Client: The target is a Sel1 repeat family protein from Alphaproteobacteria: MSDNYDEGKAAYDARDYETAFTILKPLAEQGHAEAQYNLGIMYEFGQGIEQDSKEAAKWFYMAAEQGFVKAQYNLGAMYGNGEGVEKDSKEAAQWILMAAEQRHTDAQYKLGLIYGLCEDL

The starting nanobody is: QVQLQESGGGLVQAGGSLRLSCAASGSDFIFEEVTWYRQAPGKQREWVATMFLYGLTFYASSVEGRFTLSRDNAKNTVYLQMNSLKPEDTAVYYCNLDVHNTDYWGQGTQVTVSS

This is the structural model for those sequences.
Amino acid sequence: MSDNYDEGKAAYDARDYETAFTILKPLAEQGHAEAQYNLGIMYEFGQGIEQDSKEAAKWFYMAAEQGFVKAQYNLGAMYGNGEGVEKDSKEAAQWILMAAEQRHTDAQYKLGLIYGLCEDL
Amino acid sequence: QVQLQESGGGLVQAGGSLRLSCAASGSDFIFEEVTWYRQAPGKQREWVATMFLYGLTFYASSVEGRFTLSRDNAKNTVYLQMNSLKPEDTAVYYCNLDVHNTDYWGQGTQVTVSS
Repeated sequence: MSDNYDEGKAAYDARDYETAFTILKPLAEQGHAEAQYNLGIMYEFGQGIEQDSKEAAKWFYMAAEQGFVKAQYNLGAMYGNGEGVEKDSKEAAQWILMAAEQRHTDAQYKLGLIYGLCEDL
Repeated sequence: QVQLQESGGGLVQAGGSLRLSCAASGSDFIFEEVTWYRQAPGKQREWVATMFLYGLTFYASSVEGRFTLSRDNAKNTVYLQMNSLKPEDTAVYYCNLDVHNTDYWGQGTQVTVSS
């Protein structure tokens, strides 16, 4: 199965964090941005693993480098607060700006999701 | 399963205040990205405000300085405090919650601001 991400996400959504971690970690190590983001969340909140903000920032960093908007915002905020990383306002601003610039190009995508849910043609 | 319920809407005089709530039911969940939208009759739905996981917030220019997002993790609730309300703020307000790349929507709450 070439796309295990859906299985990992389904396990996470069902709160089966052990299964989710087992599936998502190899995907994240292979460069899957959504899996990297998900591992970041799991480490930040101790879901199935010991809470570790440094590890969370590492996984958010890898997803952020691939342009994952939420990871860029999270990483920027973490640098701004000194959470999981040494506080660095310049680094924070750079990540937040990158995410904000992408936000304009993602607007159609967000609207597409709203359109499908609202069924307003 | 996550269920969202908006509340706090109603009729208010211009210059007044309302606090909208977006409450998630059924479990602990993580507010990764929370967005409020609004839609006035005959108009396109417009973005109002967004809050991200670590508290980073953004507001539409039309509401900046008047509206404030906040959250109460103990209650699994996000709030939109709306001050100095104007007739132009009249709309149905919708809460959108992004949890692990799945979007959840509430049913909307009506806000009516009379002049």

Consultant: All structures and effects on binding here are computed predictions, with nothing measured in an assay.

Client: Binder Tyr54 hydrogen-bonds to target Glu44 and lies against Phe60, Asn74, Ala77, Met78 and Glu83. Binder Leu56 and Phe58 touch target Tyr73, the leucine also reaching Ile96. How would Tyr54Lys/Leu56Thr/Phe58Lys fare against the starting design?

Consultant: Likely far worse, so the start remains the parent, the design we build on. No reliable pose emerges. Trading hydrophobic side chains for charged or polar ones probably dismantles their packing.

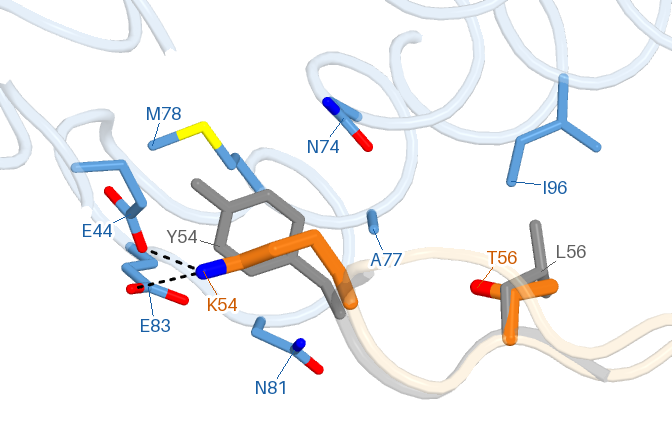
Tyr54Lys/Leu56Thr near target Glu44, Met78 and Ile96, with old side chains gray, new ones orange and target residues blue. Only one of the repeated predictions is pictured each time, with dashes for its possible hydrogen bonds; only those that persist from model to model count as bonds in the text.

Client: Phe52Tyr/Tyr54Leu/Phe58Pro changes that same tyrosine and the binder rings resting on target Tyr73. Is it true that this would impair recognition?

Consultant: True, predicted recognition suffers, and the binder's placement is uncertain. Leucine cannot make tyrosine's side-chain hydrogen bond, and proline may distort the backbone, but the effects cannot be separated.

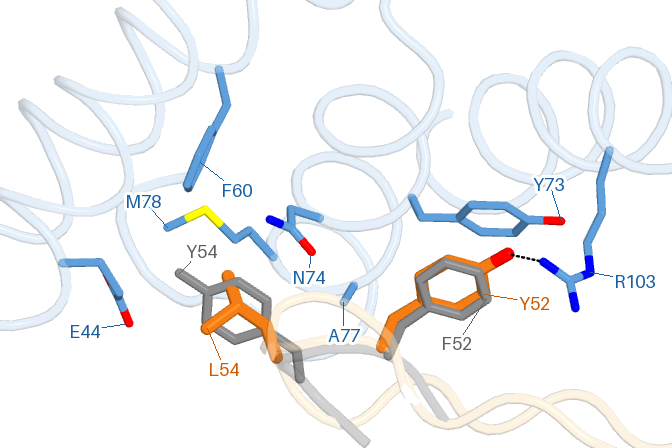
Tyr54Leu/Phe52Tyr beside target Glu44, Tyr73 and Met78.

Client: Binder Glu32 touches target Tyr37 and Ile41 and forms a salt bridge with Lys70. Binder Leu53 meets target Phe45 and Asn74, and binder His100 meets target Tyr12 and Asn38. Would Glu32Asp/Leu53Phe/His100Asn be a step backward?

Consultant: Yes, predicted binding worsens. Without a dependable structure, I can only suggest that phenylalanine crowds position 53 or that asparagine offers too little packing surface at 100.

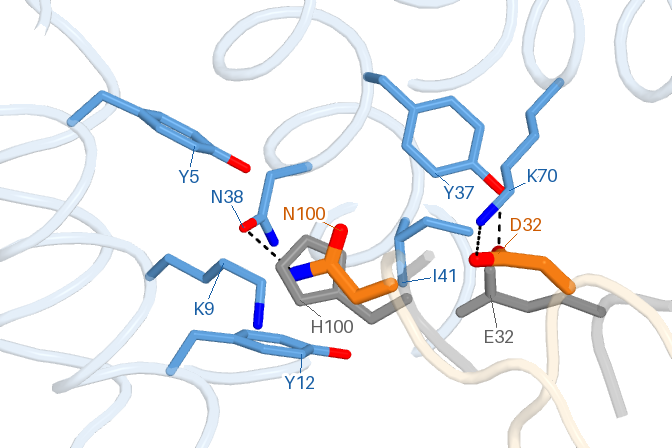
His100Asn/Glu32Asp with target Tyr12, Tyr37, Asn38 and Lys70.

Client: Tyr54Trp alone enlarges the binder ring beside target Glu44 and Met78. Does it bind more tightly than the parent?

Consultant: No, binding is predicted to be weaker, with no settled pose. Tryptophan is bulkier and lacks the hydroxyl, which suggests that being aromatic is not enough here.

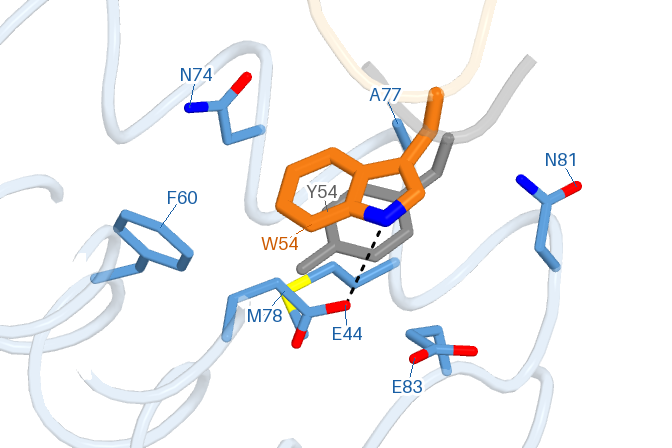
Tyr54Trp among target Glu44, Phe60, Ala77 and Met78.

Client: Glu32Asp/Phe52Tyr/His100Phe alters the binder residues facing target Lys70, Tyr73 and Tyr12, respectively. Does it enhance binding?

Consultant: Yes, predicted binding improves greatly, and this becomes the parent. Binder Asp32 keeps the salt bridge and a hydrogen bond to target Tyr37, while the new tyrosine touches both Lys70 and Tyr73. Binder Phe100 nestles among target Lys9, Tyr12, Leu24, Asn38, Ile41 and Met42. Filling that largely hydrophobic pocket plausibly outweighs losing histidine's hydrogen bond to Asn38, though no replacement is isolated.

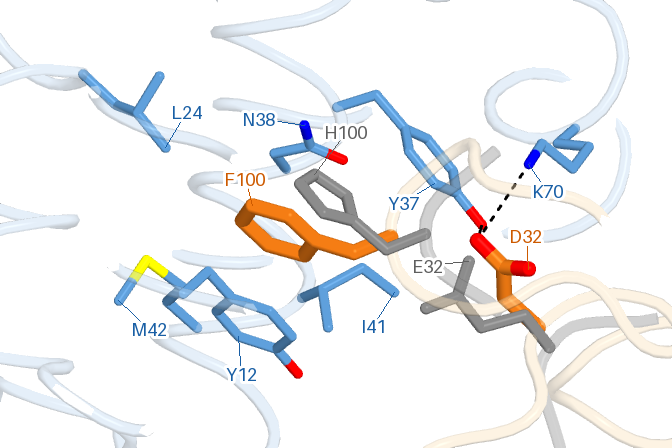
His100Phe/Glu32Asp with target Tyr12, Leu24, Tyr37, Met42 and Lys70.

Client: Binder Asn101 hydrogen-bonds to target Asn38 and Lys70, and through its backbone to Lys9. Assume Tyr52Asp/Leu53Ile/Asn101Gln, which also changes the residues against target Tyr73 and Phe45. Is binding predicted to drop?

Consultant: Yes, it is predicted to drop sharply, and the new contacts cannot be assigned. Losing the ring at 52 may matter, as may the altered branching at 53 or the longer amide at 101.

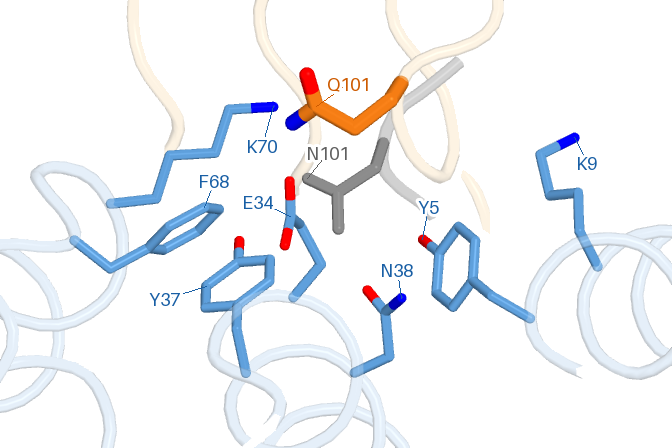
Asn101Gln near target Lys9, Asn38 and Lys70.

Client: Were the binder to carry just Leu53Thr, where leucine leans on target Phe45 and Asn74, how would it compare with the parent?

Consultant: Likely much worse. Threonine still touches target Phe45 but loses Asn74. A shorter, more polar side chain probably fills this space poorly.

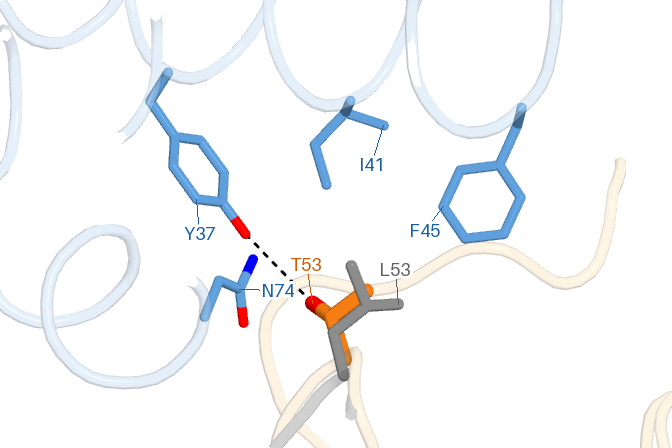
Leu53Thr beside target Phe45 and Asn74.

Client: Binder Phe29 grazes target Arg15, binder Thr35 has no steady partner, and binder Asn101 links target Asn38 and Lys70. Phe29Trp/Thr35Tyr/Asn101Trp would impair recognition: true?

Consultant: True, and severely, by prediction. The new rings at 29 and 35 only skim the target. Binder Trp101 packs broadly and hydrogen-bonds to target Tyr5 and Asn38, but the Lys70 bond goes, and binder Phe100 loses target Lys9 and Leu24. The tryptophan may be competing with its neighbor for space.

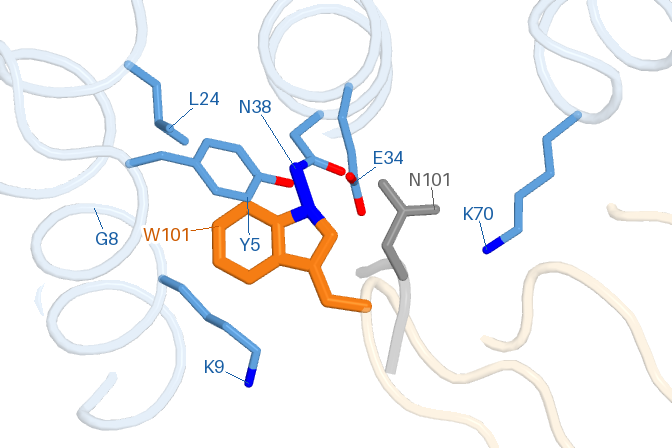
Asn101Trp among target Tyr5, Lys9, Leu24 and Asn38.

Client: Would Asn101Glu alone, putting an acid where the amide bonds to target Asn38 and Lys70, be a step backward?

Consultant: No, the prediction is more like standing still, and the parent stays. Glutamate only brushes those residues, so the asparagine's hydrogen bonds seem dispensable. Attraction to the lysine might compensate, but the contacts don't settle it.

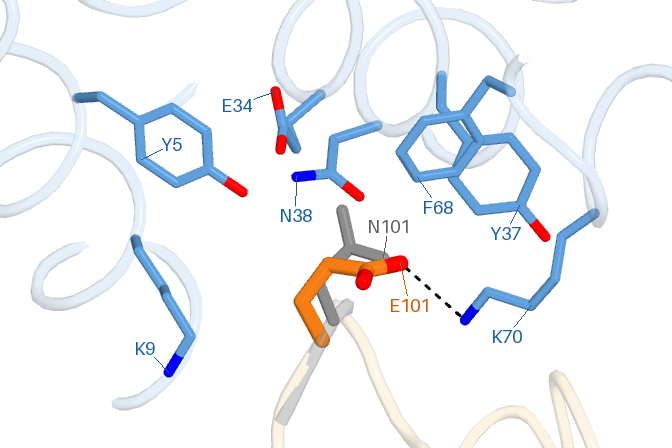
Asn101Glu near target Asn38, Phe68 and Lys70.

Client: Binder Glu33 rests against target Lys70. Does Glu33Leu bind more tightly than the parent?

Consultant: Yes, it is predicted to bind more tightly and becomes the parent. Leucine keeps that contact and adds target Asp106. It may suit the lysine's hydrocarbon stem while removing a negative charge near the aspartate.

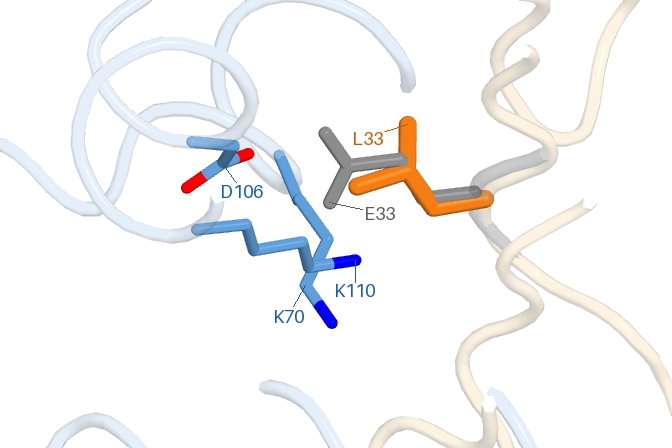
Glu33Leu with target Lys70, Asp106 and Lys110.

Client: Binder Thr50 scarcely reaches target Ala107. Suppose Thr50Phe/Leu53Tyr/Asn101Ala, also changing the leucine on target Phe45 and the amide bonded to Asn38 and Lys70. Is binding expected to fall?

Consultant: Yes, a steep fall is predicted, with no trustworthy pose. The added rings may not fit, and alanine offers little in exchange for the amide.

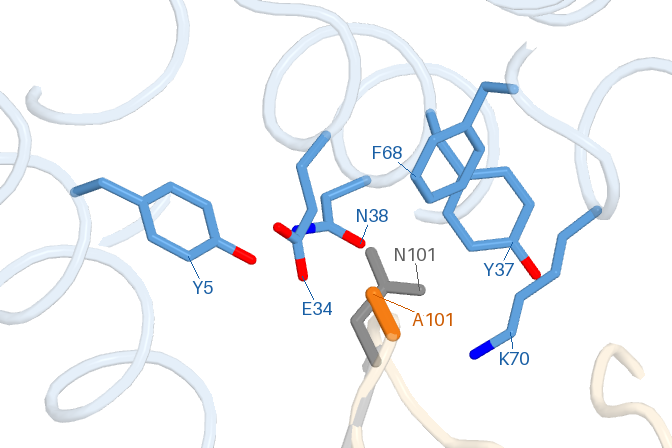
Asn101Ala near target Glu34, Asn38 and Lys70.

Client: Binder Asp28 and Asp32 form salt bridges with target Arg15 and Lys70, respectively, and binder Asn101 also bonds to that lysine. How would Asp28Ser/Asp32Ile/Asn101His fare?

Consultant: Likely far worse than the parent. The geometry is unresolved, but neither serine nor isoleucine can form a salt bridge, so lost charge pairing is a reasonable suspect.

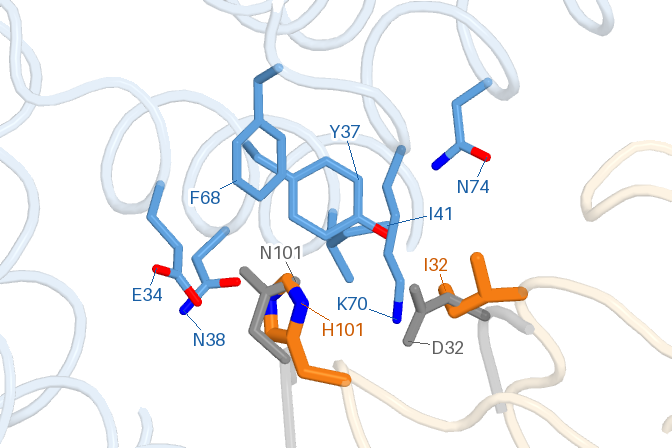
Asn101His/Asp32Ile beside target Tyr37, Asn38 and Lys70.

Client: Binder Ile30 sits on target Phe45, while binder Ser27 and Val99 lightly touch target Arg15 and Tyr12, respectively. Is it true that Ser27Phe/Ile30Phe/Val99Gly would impair recognition?

Consultant: True, modelled recognition is badly impaired, and no convincing complex forms. Larger rings could crowd the CDR1 loop, and glycine could loosen the loop carrying binder Phe100.

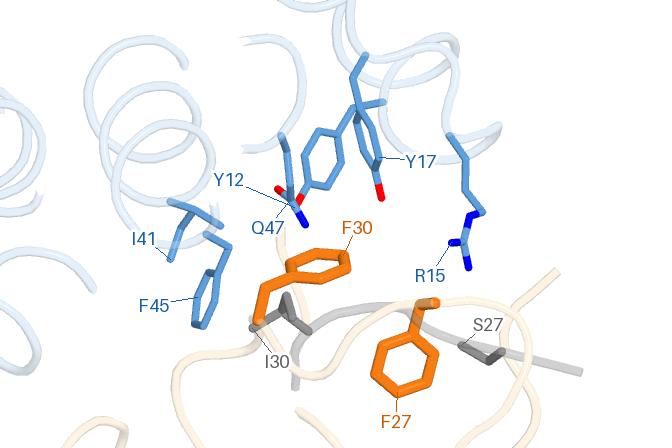
Ile30Phe/Ser27Phe near target Arg15, Ile41 and Phe45.

Client: Binder Gly26 skims target Arg15, and binder Tyr54 and Thr102 hydrogen-bond to target Glu44 and Lys9, respectively. Would Gly26Tyr/Tyr54Asn/Thr102Val set us back?

Consultant: Yes, computed binding worsens greatly, leaving the pose in doubt. Asparagine probably cannot cover the surface that tyrosine does, and valine lacks threonine's hydroxyl, though the blame cannot be apportioned.

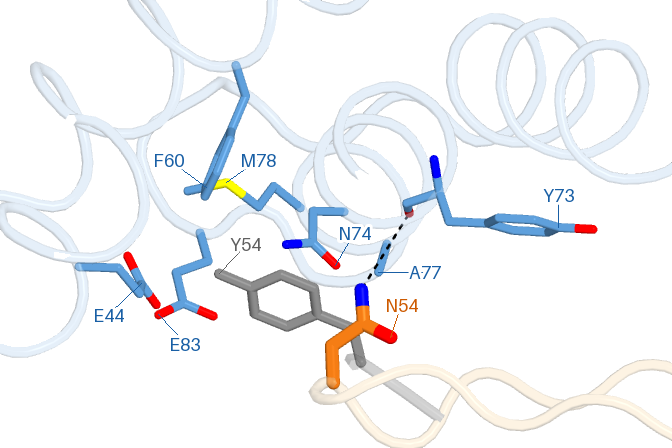
Tyr54Asn among target Glu44, Phe60 and Met78.

Client: Leu53Gln puts an amide in place of the binder leucine on target Phe45. Does it bind more tightly?

Consultant: No, predicted binding is much weaker. There is no firm pose, but together with the threonine result, this suggests that the target ring prefers a nonpolar neighbor.

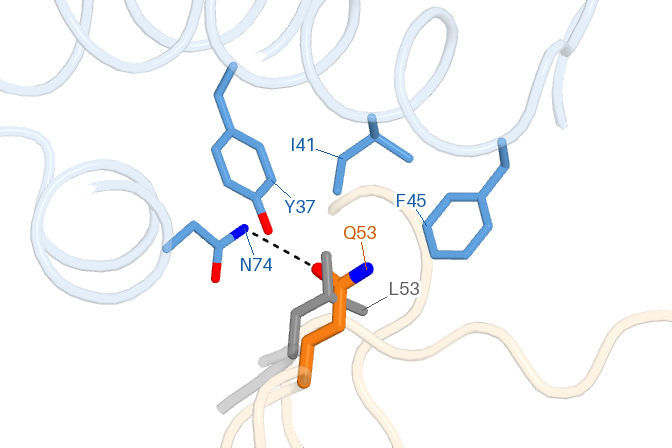
Leu53Gln beside target Ile41, Phe45 and Asn74.

Client: Binder Tyr52 lies against target Lys70 and Tyr73. Does Tyr52Leu enhance binding?

Consultant: No, it greatly reduces predicted binding. Leucine keeps target Tyr73 but misses Lys70, and binder Leu56 loses its own contact with Tyr73. Tyrosine's long, flat side chain seems to span this stretch of helix as leucine cannot.

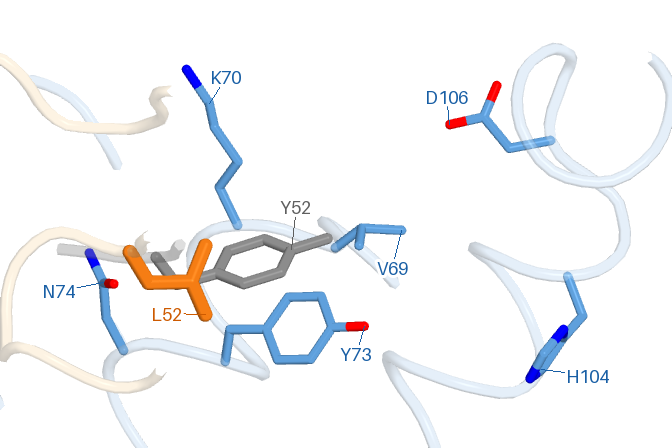
Tyr52Leu with target Lys70 and Tyr73.

Client: Assume Asp28Ser/Tyr54Asp/Asn101Leu, replacing the binder's partners for target Arg15, Glu44 and Asn38, respectively. Is binding predicted to drop?

Consultant: Yes, a large drop is predicted, with no credible placement. Aspartate at 54 would remove the ring and might repel target Glu44, while the other replacements give up polar bonds.

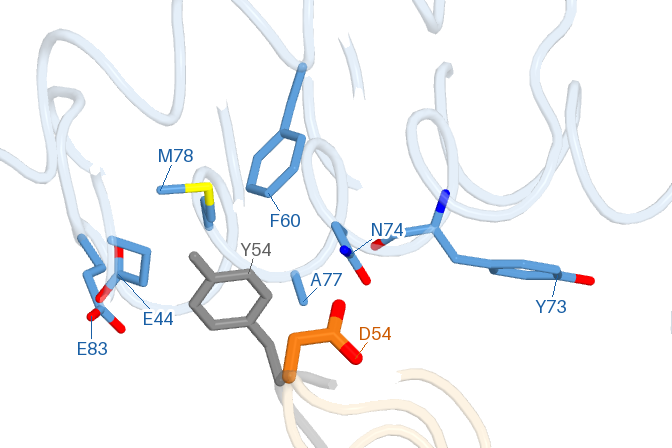
Tyr54Asp, laid onto the parent's pose, near target Glu44, Met78 and Glu83.

Client: Binder Asp103 touches target Lys110. How would Leu53Ile/Tyr54Glu/Asp103Arg fare, changing it along with the residues on target Phe45 and Glu44?

Consultant: Likely far worse than the parent. The pose shifts, and although binder Ile53 touches target Ile41 and Phe45, binder Glu54 sits close to the like-charged target Glu44. The arginine finds no steady partner, and binder Phe100 loses target Met42. Charge repulsion plausibly contributes.

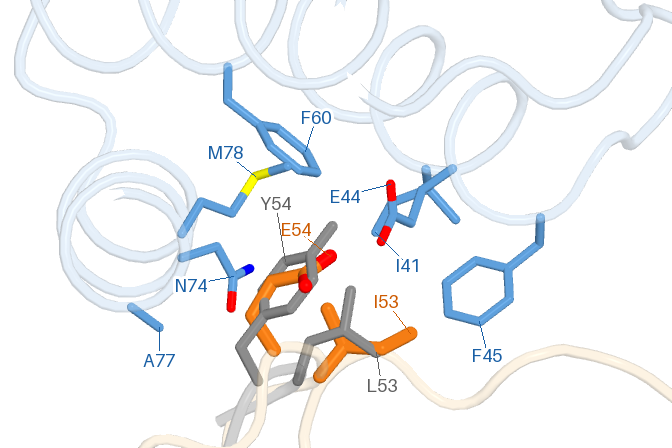
Tyr54Glu/Leu53Ile with target Ile41, Glu44, Phe45 and Asn74.

Client: Binder Phe29 now touches target Tyr12 and Asp13, binder Phe31 has no stable contact, and binder Phe58 meets target Tyr73 and His104. Phe29Leu/Phe31Ile/Phe58Trp would impair recognition: true?

Consultant: Not true; recognition is predicted to improve, and these replacements are kept. Binder Trp58 hydrogen-bonds to target Tyr73 and packs against it and Arg103. The leucine only grazes target Arg15 and the isoleucine has no steady contact, but binder Ile30 gains target Ile41. The larger ring, a resettled CDR1 or both could be responsible.

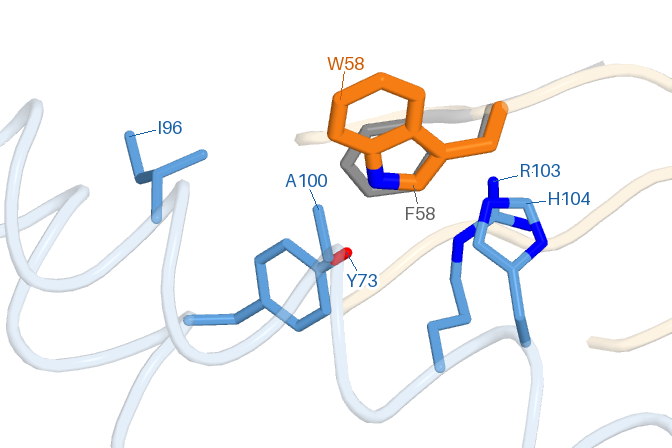
Phe58Trp beside target Tyr73, Arg103 and His104.

Client: Which design is best overall?

Consultant: That one, predicted to bind far better than the start. It carries Phe29Leu/Phe31Ile/Glu32Asp/Glu33Leu/Phe52Tyr/Phe58Trp/His100Phe, and its sequence is: QVQLQESGGGLVQAGGSLRLSCAASGSDLIIDLVTWYRQAPGKQREWVATMYLYGLTWYASSVEGRFTLSRDNAKNTVYLQMNSLKPEDTAVYYCNLDVFNTDYWGQGTQVTVSS

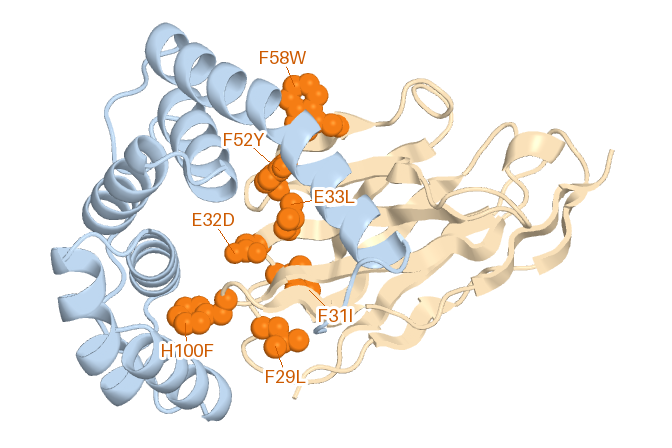
The whole final complex, with the target pale blue, the binder pale orange and side chains that differ from the start as orange spheres.

Client: What does this target want from a binder?

Consultant: The predictions favor aromatic residues in CDR2: tyrosine at 52 across target Lys70 and Tyr73, tyrosine at 54 between target Glu44 and Met78, and tryptophan at 58 on target Tyr73. They favor leucine at 53 against target Phe45, with aspartate at 32 and leucine at 33 around target Lys70. In CDR3, they favor phenylalanine at 100, in the pocket by target Tyr12, Leu24 and Met42. Single replacements support the choices at 33, 52, 53 and 54, whereas those at 32, 58 and 100 rest on combined changes.

Binder position 101 accepts glutamate about as well as asparagine, but a bulky ring there may disturb its neighbor. The predictions also argue against polar residues at 53, losing the ring at 52, and replacing the tyrosine at 54, even with another aromatic residue.